# Designing a minibinder against phosphinothricin N-acetyltransferase

The target is phosphinothricin N-acetyltransferase from Bacillota.

Target sequence: MIRFAHPSDANQLVAIYQPYVEKTAITFDHVSPTVGQFQQRMQHIQAFYPYLVYEEEGRLLAYAYASHLNTRAAYAWSCEVSIYVDQHSRGKGIGRRLYQALERYLTAMGIINCNACIATSKIPSSYLPLASHMFHQKLGYHLVGTFHKAGYKLDQWFDITWMEKALSHHTRGQKPPRSIHEVLKDGKKD

Starting binder: SKEEEIEALEREAVRLNDRYVEAAKRYEFAARKGDKKAQEKFYRKVQAIIREEKAVLKRYGELL

Predicted starting complex, target first:
Amino acid sequence: MIRFAHPSDANQLVAIYQPYVEKTAITFDHVSPTVGQFQQRMQHIQAFYPYLVYEEEGRLLAYAYASHLNTRAAYAWSCEVSIYVDQHSRGKGIGRRLYQALERYLTAMGIINCNACIATSKIPSSYLPLASHMFHQKLGYHLVGTFHKAGYKLDQWFDITWMEKALSHHTRGQKPPRSIHEVLKDGKKD
Amino acid sequence: SKEEEIEALEREAVRLNDRYVEAAKRYEFAARKGDKKAQEKFYRKVQAIIREEKAVLKRYGELL
């Protein structure tokens, strides 16, 4: 079941995130956030953007959210998207379904551009699983470009590759996006 | 069904990822030892797995 995250979810979400921080280059955090720090990150995002979790029998198996690409006004129709799936729950369509739900909310908000930041390497690295690039490609994201040796972690230099997807057509006079809360309030008026 | 085929490809992607990680570990070990022959061998194995990944992505796109 996909639902909006609650601050009390932070304990389980840190448990999903921590192995990625400690054992991979998928995230450039060097130290896993505390539950309180994670909760603060969640609340900052939830002020405007959807933050979704995939729950199964009380267990959280994945989460996905959008955040500012940049806070300057001209970027208002763009966002960055992020997803983390529990390492033991991959290959079950959870990530695909979660991103599809996220993109539906972003579309309803009037967001047009989704951007994903993906750590990559020119040489084989056991710290970067093969699936991250392919996951975004199969969901309709396409390559924008690569910043070379942009991050250092686990005694290695990693590239950053950006991928993008447009959720709708760009038109003149595009209305500013609404917050997720405004979208949900309008849905409840029915 | 289309959904069943998509899910099968996603499971195949997980298996490819496991093979990639193992080959990458062997590549890294060979590189640390200075074993150029083994390094080249595992580099080629990684490239083969990447080619399989591209085939999975192509089949995935055909289902869209």
């Amino acid at each position: 079941m996909i639902r909006f995250a609650h601050p009390s979810d932070a304990n389980q979400l840190v448990a999903i995130y921590q192995p990625y921080v400690e054992k991979t280059a998928i995230t450039f955090d060097h130290v896993s956030p505390t539950v309180g720090q994670f909760q603060q990150r969640m609340q900052h995002i939830q002020a405007f953007y959807p933050y979704l979790v995939y729950e199964e029998e009380g267990r959280l198996l994945a989460y996905a959210y959008a955040s500012h690409l940049n806070t300057r006004a001209a970027y208002a129709w763009s966002c960055e998207v992020s997803i983390y799936v529990d390492q033991h729950s991959r290959g079950k369509g959870i990530g695909r379904r979660l991103y599809q739900a996220l993109e539906r909310y972003l579309t309803a908000m009037g967001i047009i551009n989704c951007n994903a930041c993906i750590a990559t390497s020119k040489i084989p690295s056991s710290y970067l699983p093969l699936a991250s690039h392919m996951f975004h490609q199969k969901l309709g994201y396409h390559l924008v470009g690569t910043f070379h040796k942009a991050g250092y972690k686990l005694d290695q230099w990693f590239d950053i590759t950006w991928m993008e997807k447009a959720l709708s057509h760009h038109t003149r006079g595009q209305k500013p996006p609404r917050s997720i809360h405004e979208v949900l309030k309008d849905g409840k008026k029915d | 069904s289309k959904e069943e085929e998509i899910e099968a490809l996603e499971r195949e992607a997980v298996r490819l990822n496991d093979r990639y990680v193992e080959a990458a570990k062997r590549y890294e070990f060979a590189a640390r030892k200075g074993d150029k022959k083994a390094q080249e061998k595992f580099y080629r194995k990684v490239q083969a797995i990447i080619r399989e990944e591209k085939a999975v992505l192509k089949r995935y796109g055909e289902l869209l």

All structures and binding outcomes here are computed predictions, not measurements.

## 1. Val56→Met

Val56→Met makes for an essentially unchanged binder in the prediction. From the binder's second helix, either hydrophobic side chain rests against target Met134, and the longer one finds no new partner. The starting design remains the reference, the best so far.

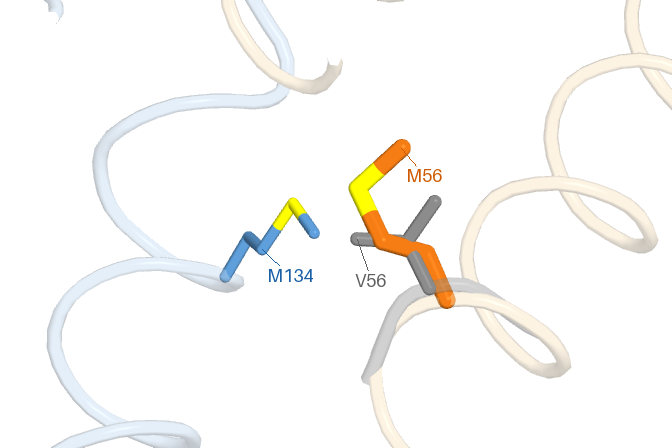
Val56→Met beside target Met134, with the old side chain gray, the new one orange and the target blue. Only one of the repeated predictions is pictured each time, with dashes for its possible hydrogen bonds; the text goes by what most predictions agree on, which may be fewer bonds.

## 2. Lys54→Glu and Leu57→Tyr

With Lys54→Glu and Leu57→Tyr, predicted affinity rises above the reference. Binder Glu54 reaches target Met134, where lysine had no stable contact. Binder Tyr57 keeps leucine's contacts with target Met134 and Lys138 but trades Gln137 for Phe135. Elsewhere, binder Ile50 meets target Leu130, while binder Val56 leaves Met134.

An aromatic ring plausibly suits this hydrophobic face of a target helix, though neither edit can be credited alone. Both carry forward.

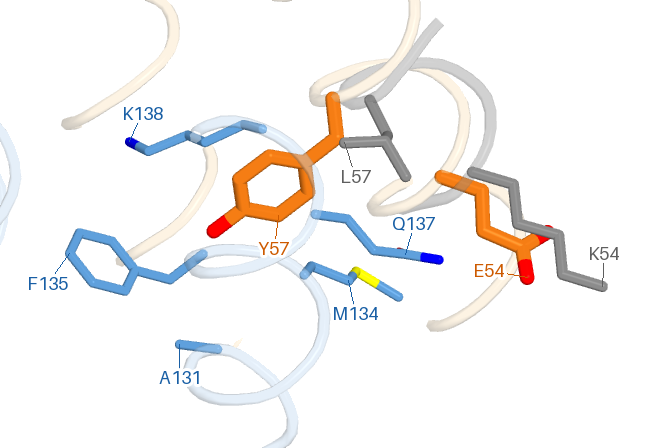
Leu57→Tyr and Lys54→Glu with target Ala131, Met134, Phe135, Gln137 and Lys138.

## 3. Glu10→Ala

The Glu10→Ala variant is predicted to bind less tightly than the reference. Glu10, on the binder's first helix, forms a salt bridge with target Arg96 and a hydrogen bond to the backbone of target Gly93. Alanine retains only the contact with target Gly91, although binder Tyr60 now leans on Arg96. Losing the polar contacts may be costly in this particular background. Glu10 stays.

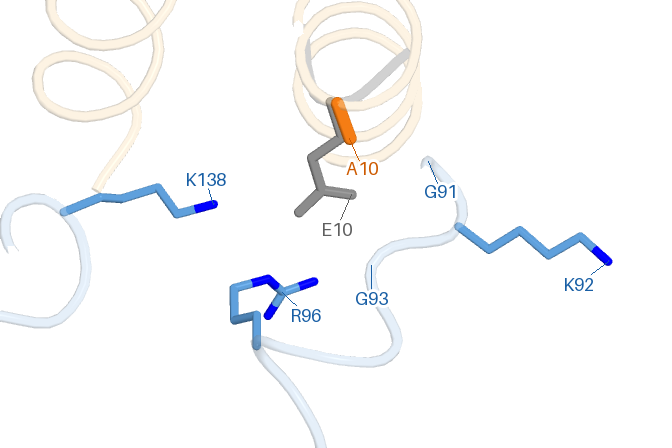
Glu10→Ala with target Gly91, Gly93 and Arg96.

## 4. Tyr20→Val and Glu53→Tyr

Together, Tyr20→Val and Glu53→Tyr make for a worse predicted binder. Binder Tyr20 hydrogen-bonds to the backbone of Ser125 and lies against Pro129 and Leu130, all in one target loop. Valine, short and nonpolar, keeps only Leu130. At binder position 53, tyrosine holds target Met134 but loses Leu130. A looser grip on the loop is a likely cause, and either edit could contribute. Neither is kept.

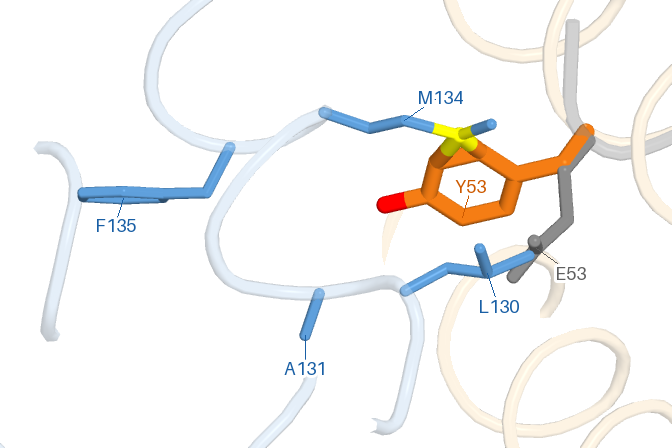
Glu53→Tyr with target Leu130, Ala131, Met134 and Phe135.

## 5. Glu53→Ile

The Glu53→Ile variant's predicted affinity stays about level with the reference. Isoleucine touches target Leu130 and Met134 just as glutamate does, suggesting that this second-helix position contributes through its carbon atoms more than its charge. The reference stands.

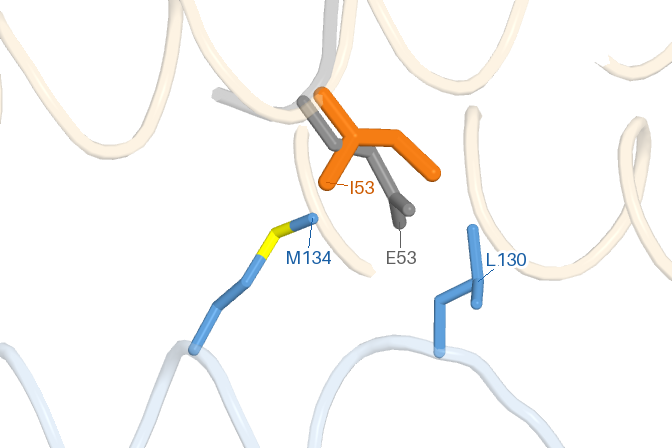
Glu53→Ile with target Leu130 and Met134.

## 6. Ala24→Tyr

The Ala24→Tyr variant is predicted to bind far less tightly than the reference. Binder Ala24 nestles against Pro124, Ser125 and Ser126 of the target loop. With tyrosine, the complex cannot be modelled reliably, so there are no new contacts to interpret. Presumably a space that fits a methyl group cannot take an aromatic ring. Ala24 stays.

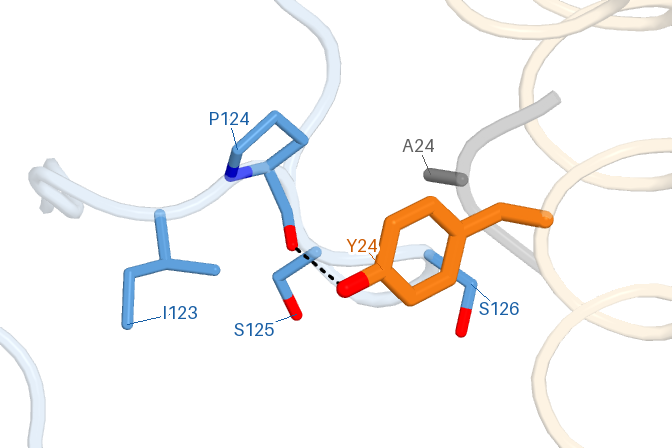
Ala24→Tyr with target Ile123, Pro124, Ser125 and Ser126.

## 7. Asn17→Val

Against the target, Asn17→Val makes for a better predicted binder. On the binder's first helix, asparagine touches target Pro129 and hydrogen-bonds to the backbone of target Leu130. Valine gives up that bond and sits against both residues. Binder Tyr20 and Ile50 lose touch with Leu130, while binder Tyr60 gains target Arg96.

A compact hydrophobic group apparently suits this proline and leucine patch better than an amide does, even a hydrogen-bonded one. Val17 joins the reference.

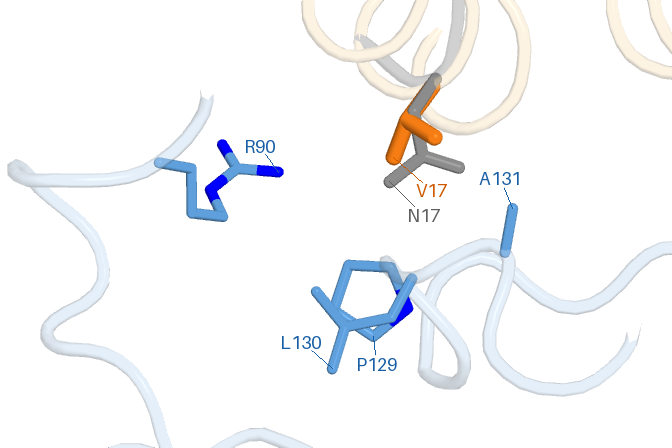
Asn17→Val with target Arg90, Pro129, Leu130 and Ala131.

## 8. Tyr20→Phe and Tyr57→Val

With Tyr20→Phe and Tyr57→Val, predicted affinity sinks far below the reference. Lacking the hydroxyl, binder Phe20 loses the bond to the target's Ser125 backbone and only grazes Ser125 and Leu128. Binder Val57 keeps target Met134 and Lys138 but exchanges Ala131 and Phe135 for Gln137. Binder Asp18 also loses its salt bridge to target Arg90, while binder Glu28 picks up Ser125.

Both the missing bond and the lost aromatic packing could matter, and this round cannot separate them. Both tyrosines stay.

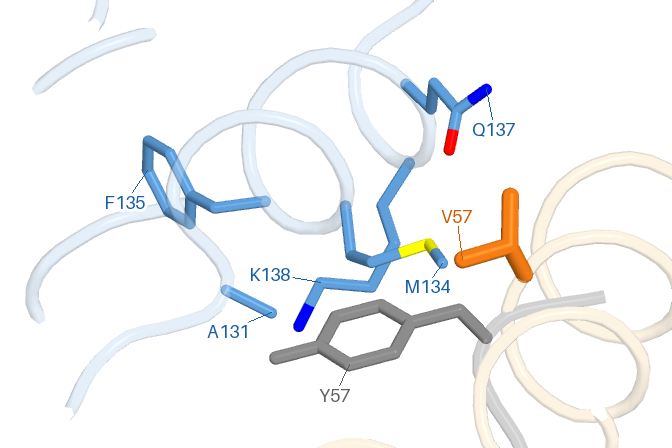
Tyr57→Val with target Ala131, Met134, Phe135, Gln137 and Lys138.

## 9. Tyr20→Phe and Lys25→Ile

The variant with Tyr20→Phe and Lys25→Ile is expected to bind less tightly than the reference. Binder Phe20 again skims the loop without a hydrogen bond, while Ile25 touches target Ser126 as lysine did. Binder Asp18 loses its bridge to target Arg90, and binder Glu28 its packing against Ser126.

Suspicion falls on the hydroxyl, though Tyr20→Phe is not isolated. The steeper drop in round 8 hints that Tyr57→Val has its own cost. The reference is unchanged.

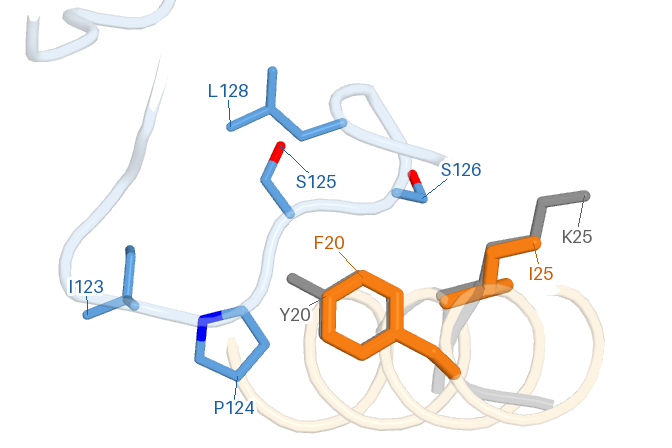
Tyr20→Phe and Lys25→Ile with target Pro124, Ser125, Ser126 and Leu128.

## 10. Glu53→Met

Glu53→Met makes for a binder of about the same predicted strength. Both side chains lie against target Met134. As with isoleucine, extra hydrophobicity here seems to buy nothing, and Glu53 stays.

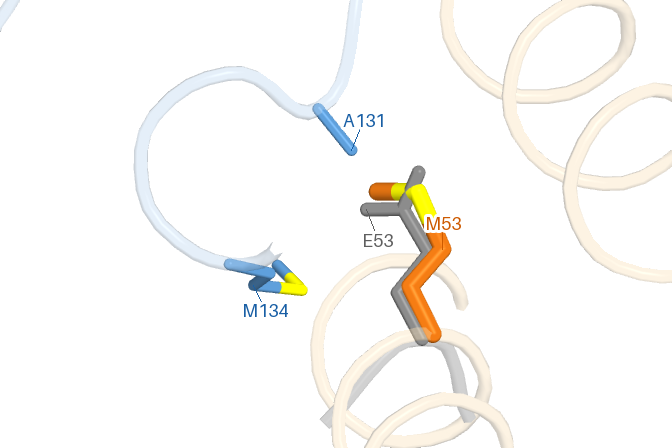
Glu53→Met with target Ala131 and Met134.

## 11. Asp18→Met

The Asp18→Met variant's computed affinity stays roughly level with the reference. Binder Asp18 pairs with Arg90 in a target loop, whereas methionine finds no lasting partner. The bridge seems dispensable, perhaps because water solvates the separate charges about as well. The edit is not kept.

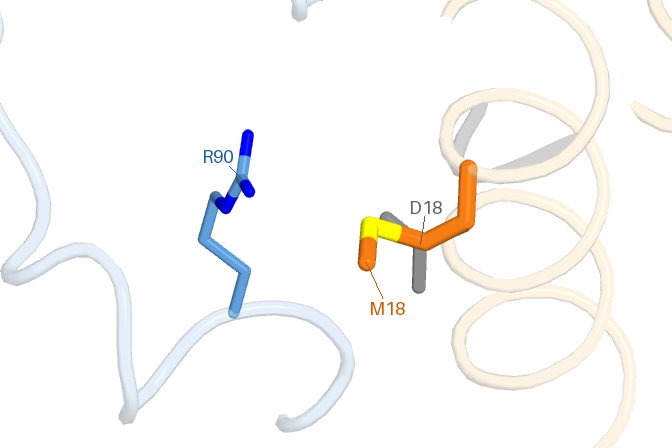
Asp18→Met with target Arg90.

## 12. Glu10→Ser

The Glu10→Ser variant is predicted to bind about as tightly as the reference. Serine still touches target Gly91 but loses the bond to Gly93 and the bridge to Arg96. Alanine lost the same contacts and fared worse, so contacts alone do not explain the difference. Serine's polarity may help, or the reference, now carrying Val17, may be more forgiving. Glu10 is retained.

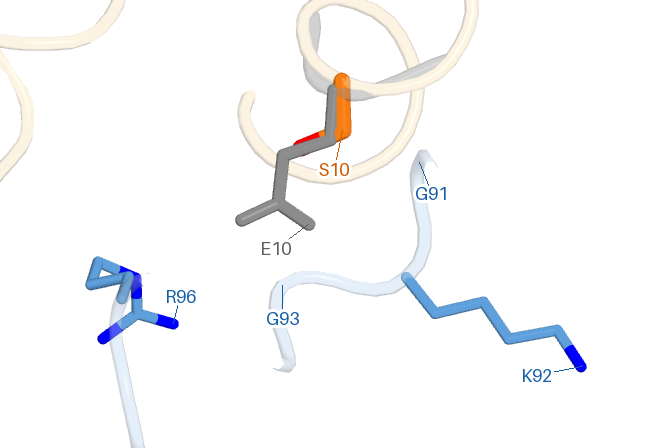
Glu10→Ser with target Gly91, Lys92, Gly93 and Arg96.

## 13. Tyr60→Glu

Tyr60→Glu makes for a better binder in the prediction. Near the end of the binder's second helix, tyrosine touches target Arg96 and Lys138 and hydrogen-bonds to the arginine. Glutamate forms salt bridges with both and still rests against the lysine. Binder Glu10 also gains a bridge to Lys138, while binder Glu3 loses one to target Arg97.

A carboxylate likely complements these neighboring positive charges better than a neutral ring does. Glu60 carries forward.

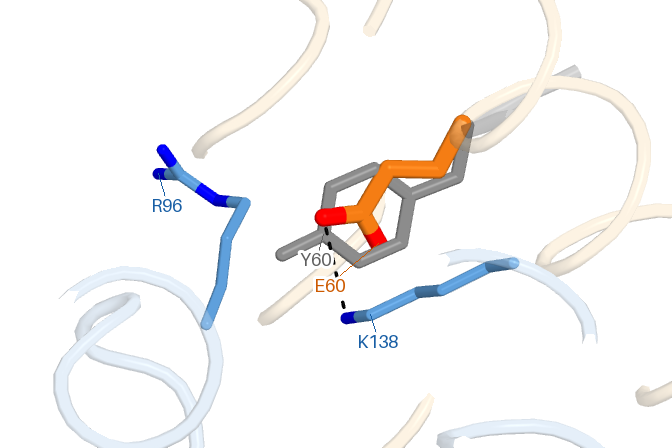
Tyr60→Glu with target Arg96 and Lys138.

## 14. Gln39→Ala

The Gln39→Ala variant's modelled affinity stays close to the reference. Neither side chain at this second-helix position makes a persistent contact with the target, which fits the lack of effect. Gln39 stays.

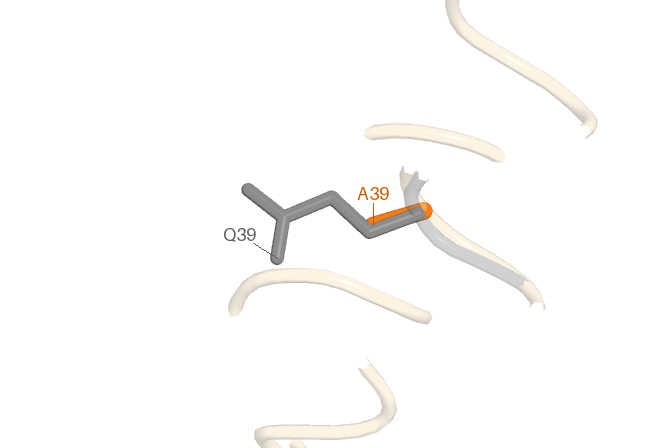
Gln39→Ala, with no target residue near enough to draw.

## 15. Glu10→Lys and Glu53→Arg

The variant with Glu10→Lys and Glu53→Arg is predicted to bind far less tightly than the reference. Binder Lys10 touches target Gly91 and Lys92, but loses the Gly93 bond and the bridges to Arg96 and Lys138, and puts a positive charge near target Arg97. Binder Arg53 keeps target Met134, adding Ala131 and a hydrogen bond to the Pro129 backbone. Binder Tyr20 also gains Pro129, but binder Asp18 and Glu60 lose their bridges to target Arg90 and Arg96 respectively, and binder Ala24 leaves target Pro124.

Charge repulsion is a plausible cause, although Arg53 may share the blame. Neither edit is kept.

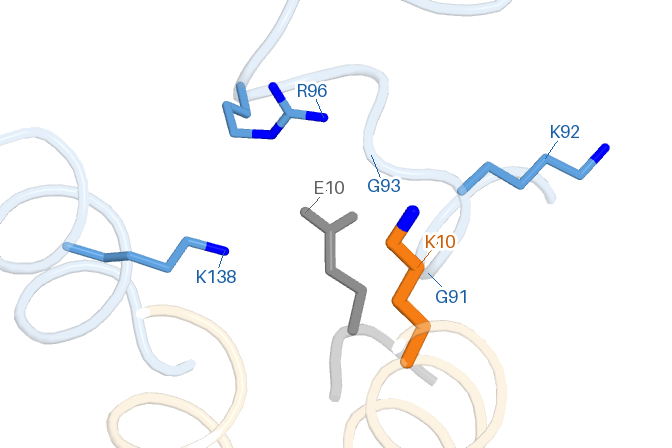
Glu10→Lys with target Gly91, Lys92, Gly93, Arg96 and Lys138.

## What this target wants from a binder

The best design overall is the round 13 variant, carrying Asn17→Val, Lys54→Glu, Leu57→Tyr and Tyr60→Glu. It is predicted to bind far better than the start, with a confidently modelled interface.

Final binder: SKEEEIEALEREAVRLVDRYVEAAKRYEFAARKGDKKAQEKFYRKVQAIIREEEAVYKREGELL

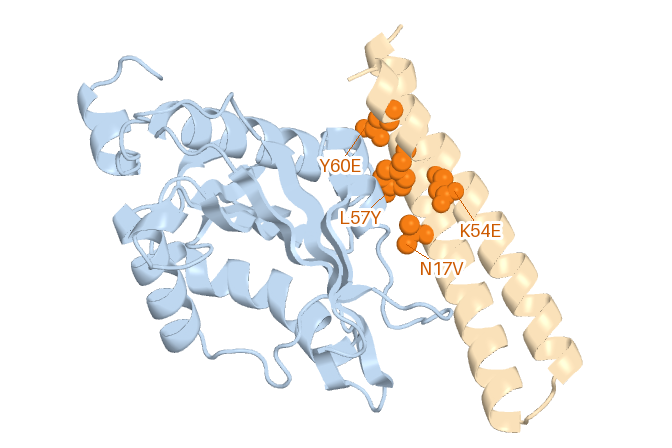
The final complex, with the target pale blue, the binder pale orange and side chains that differ from the start as orange spheres.

Along the target loop from Pro124 to Leu130, the predictions favor a compact hydrophobic residue at binder position 17, a small one at 24, and tyrosine at 20, whose hydroxyl can reach the backbone. Against target Met134 and Phe135, they favor binder Tyr57 alongside Glu54. The evidence for positions 20, 54 and 57 comes only from paired edits. Facing target Arg96 and Lys138, they favor glutamate at binder position 60, with glutamate or serine at 10.

Binder positions 18, 39 and 56 tolerate the replacements tried, and 53 accepts isoleucine or methionine. The predictions argue against bulk at 24 and alanine at 10 and, less directly, against replacing Tyr20 or Tyr57 or bringing positive charge to the target's basic patch.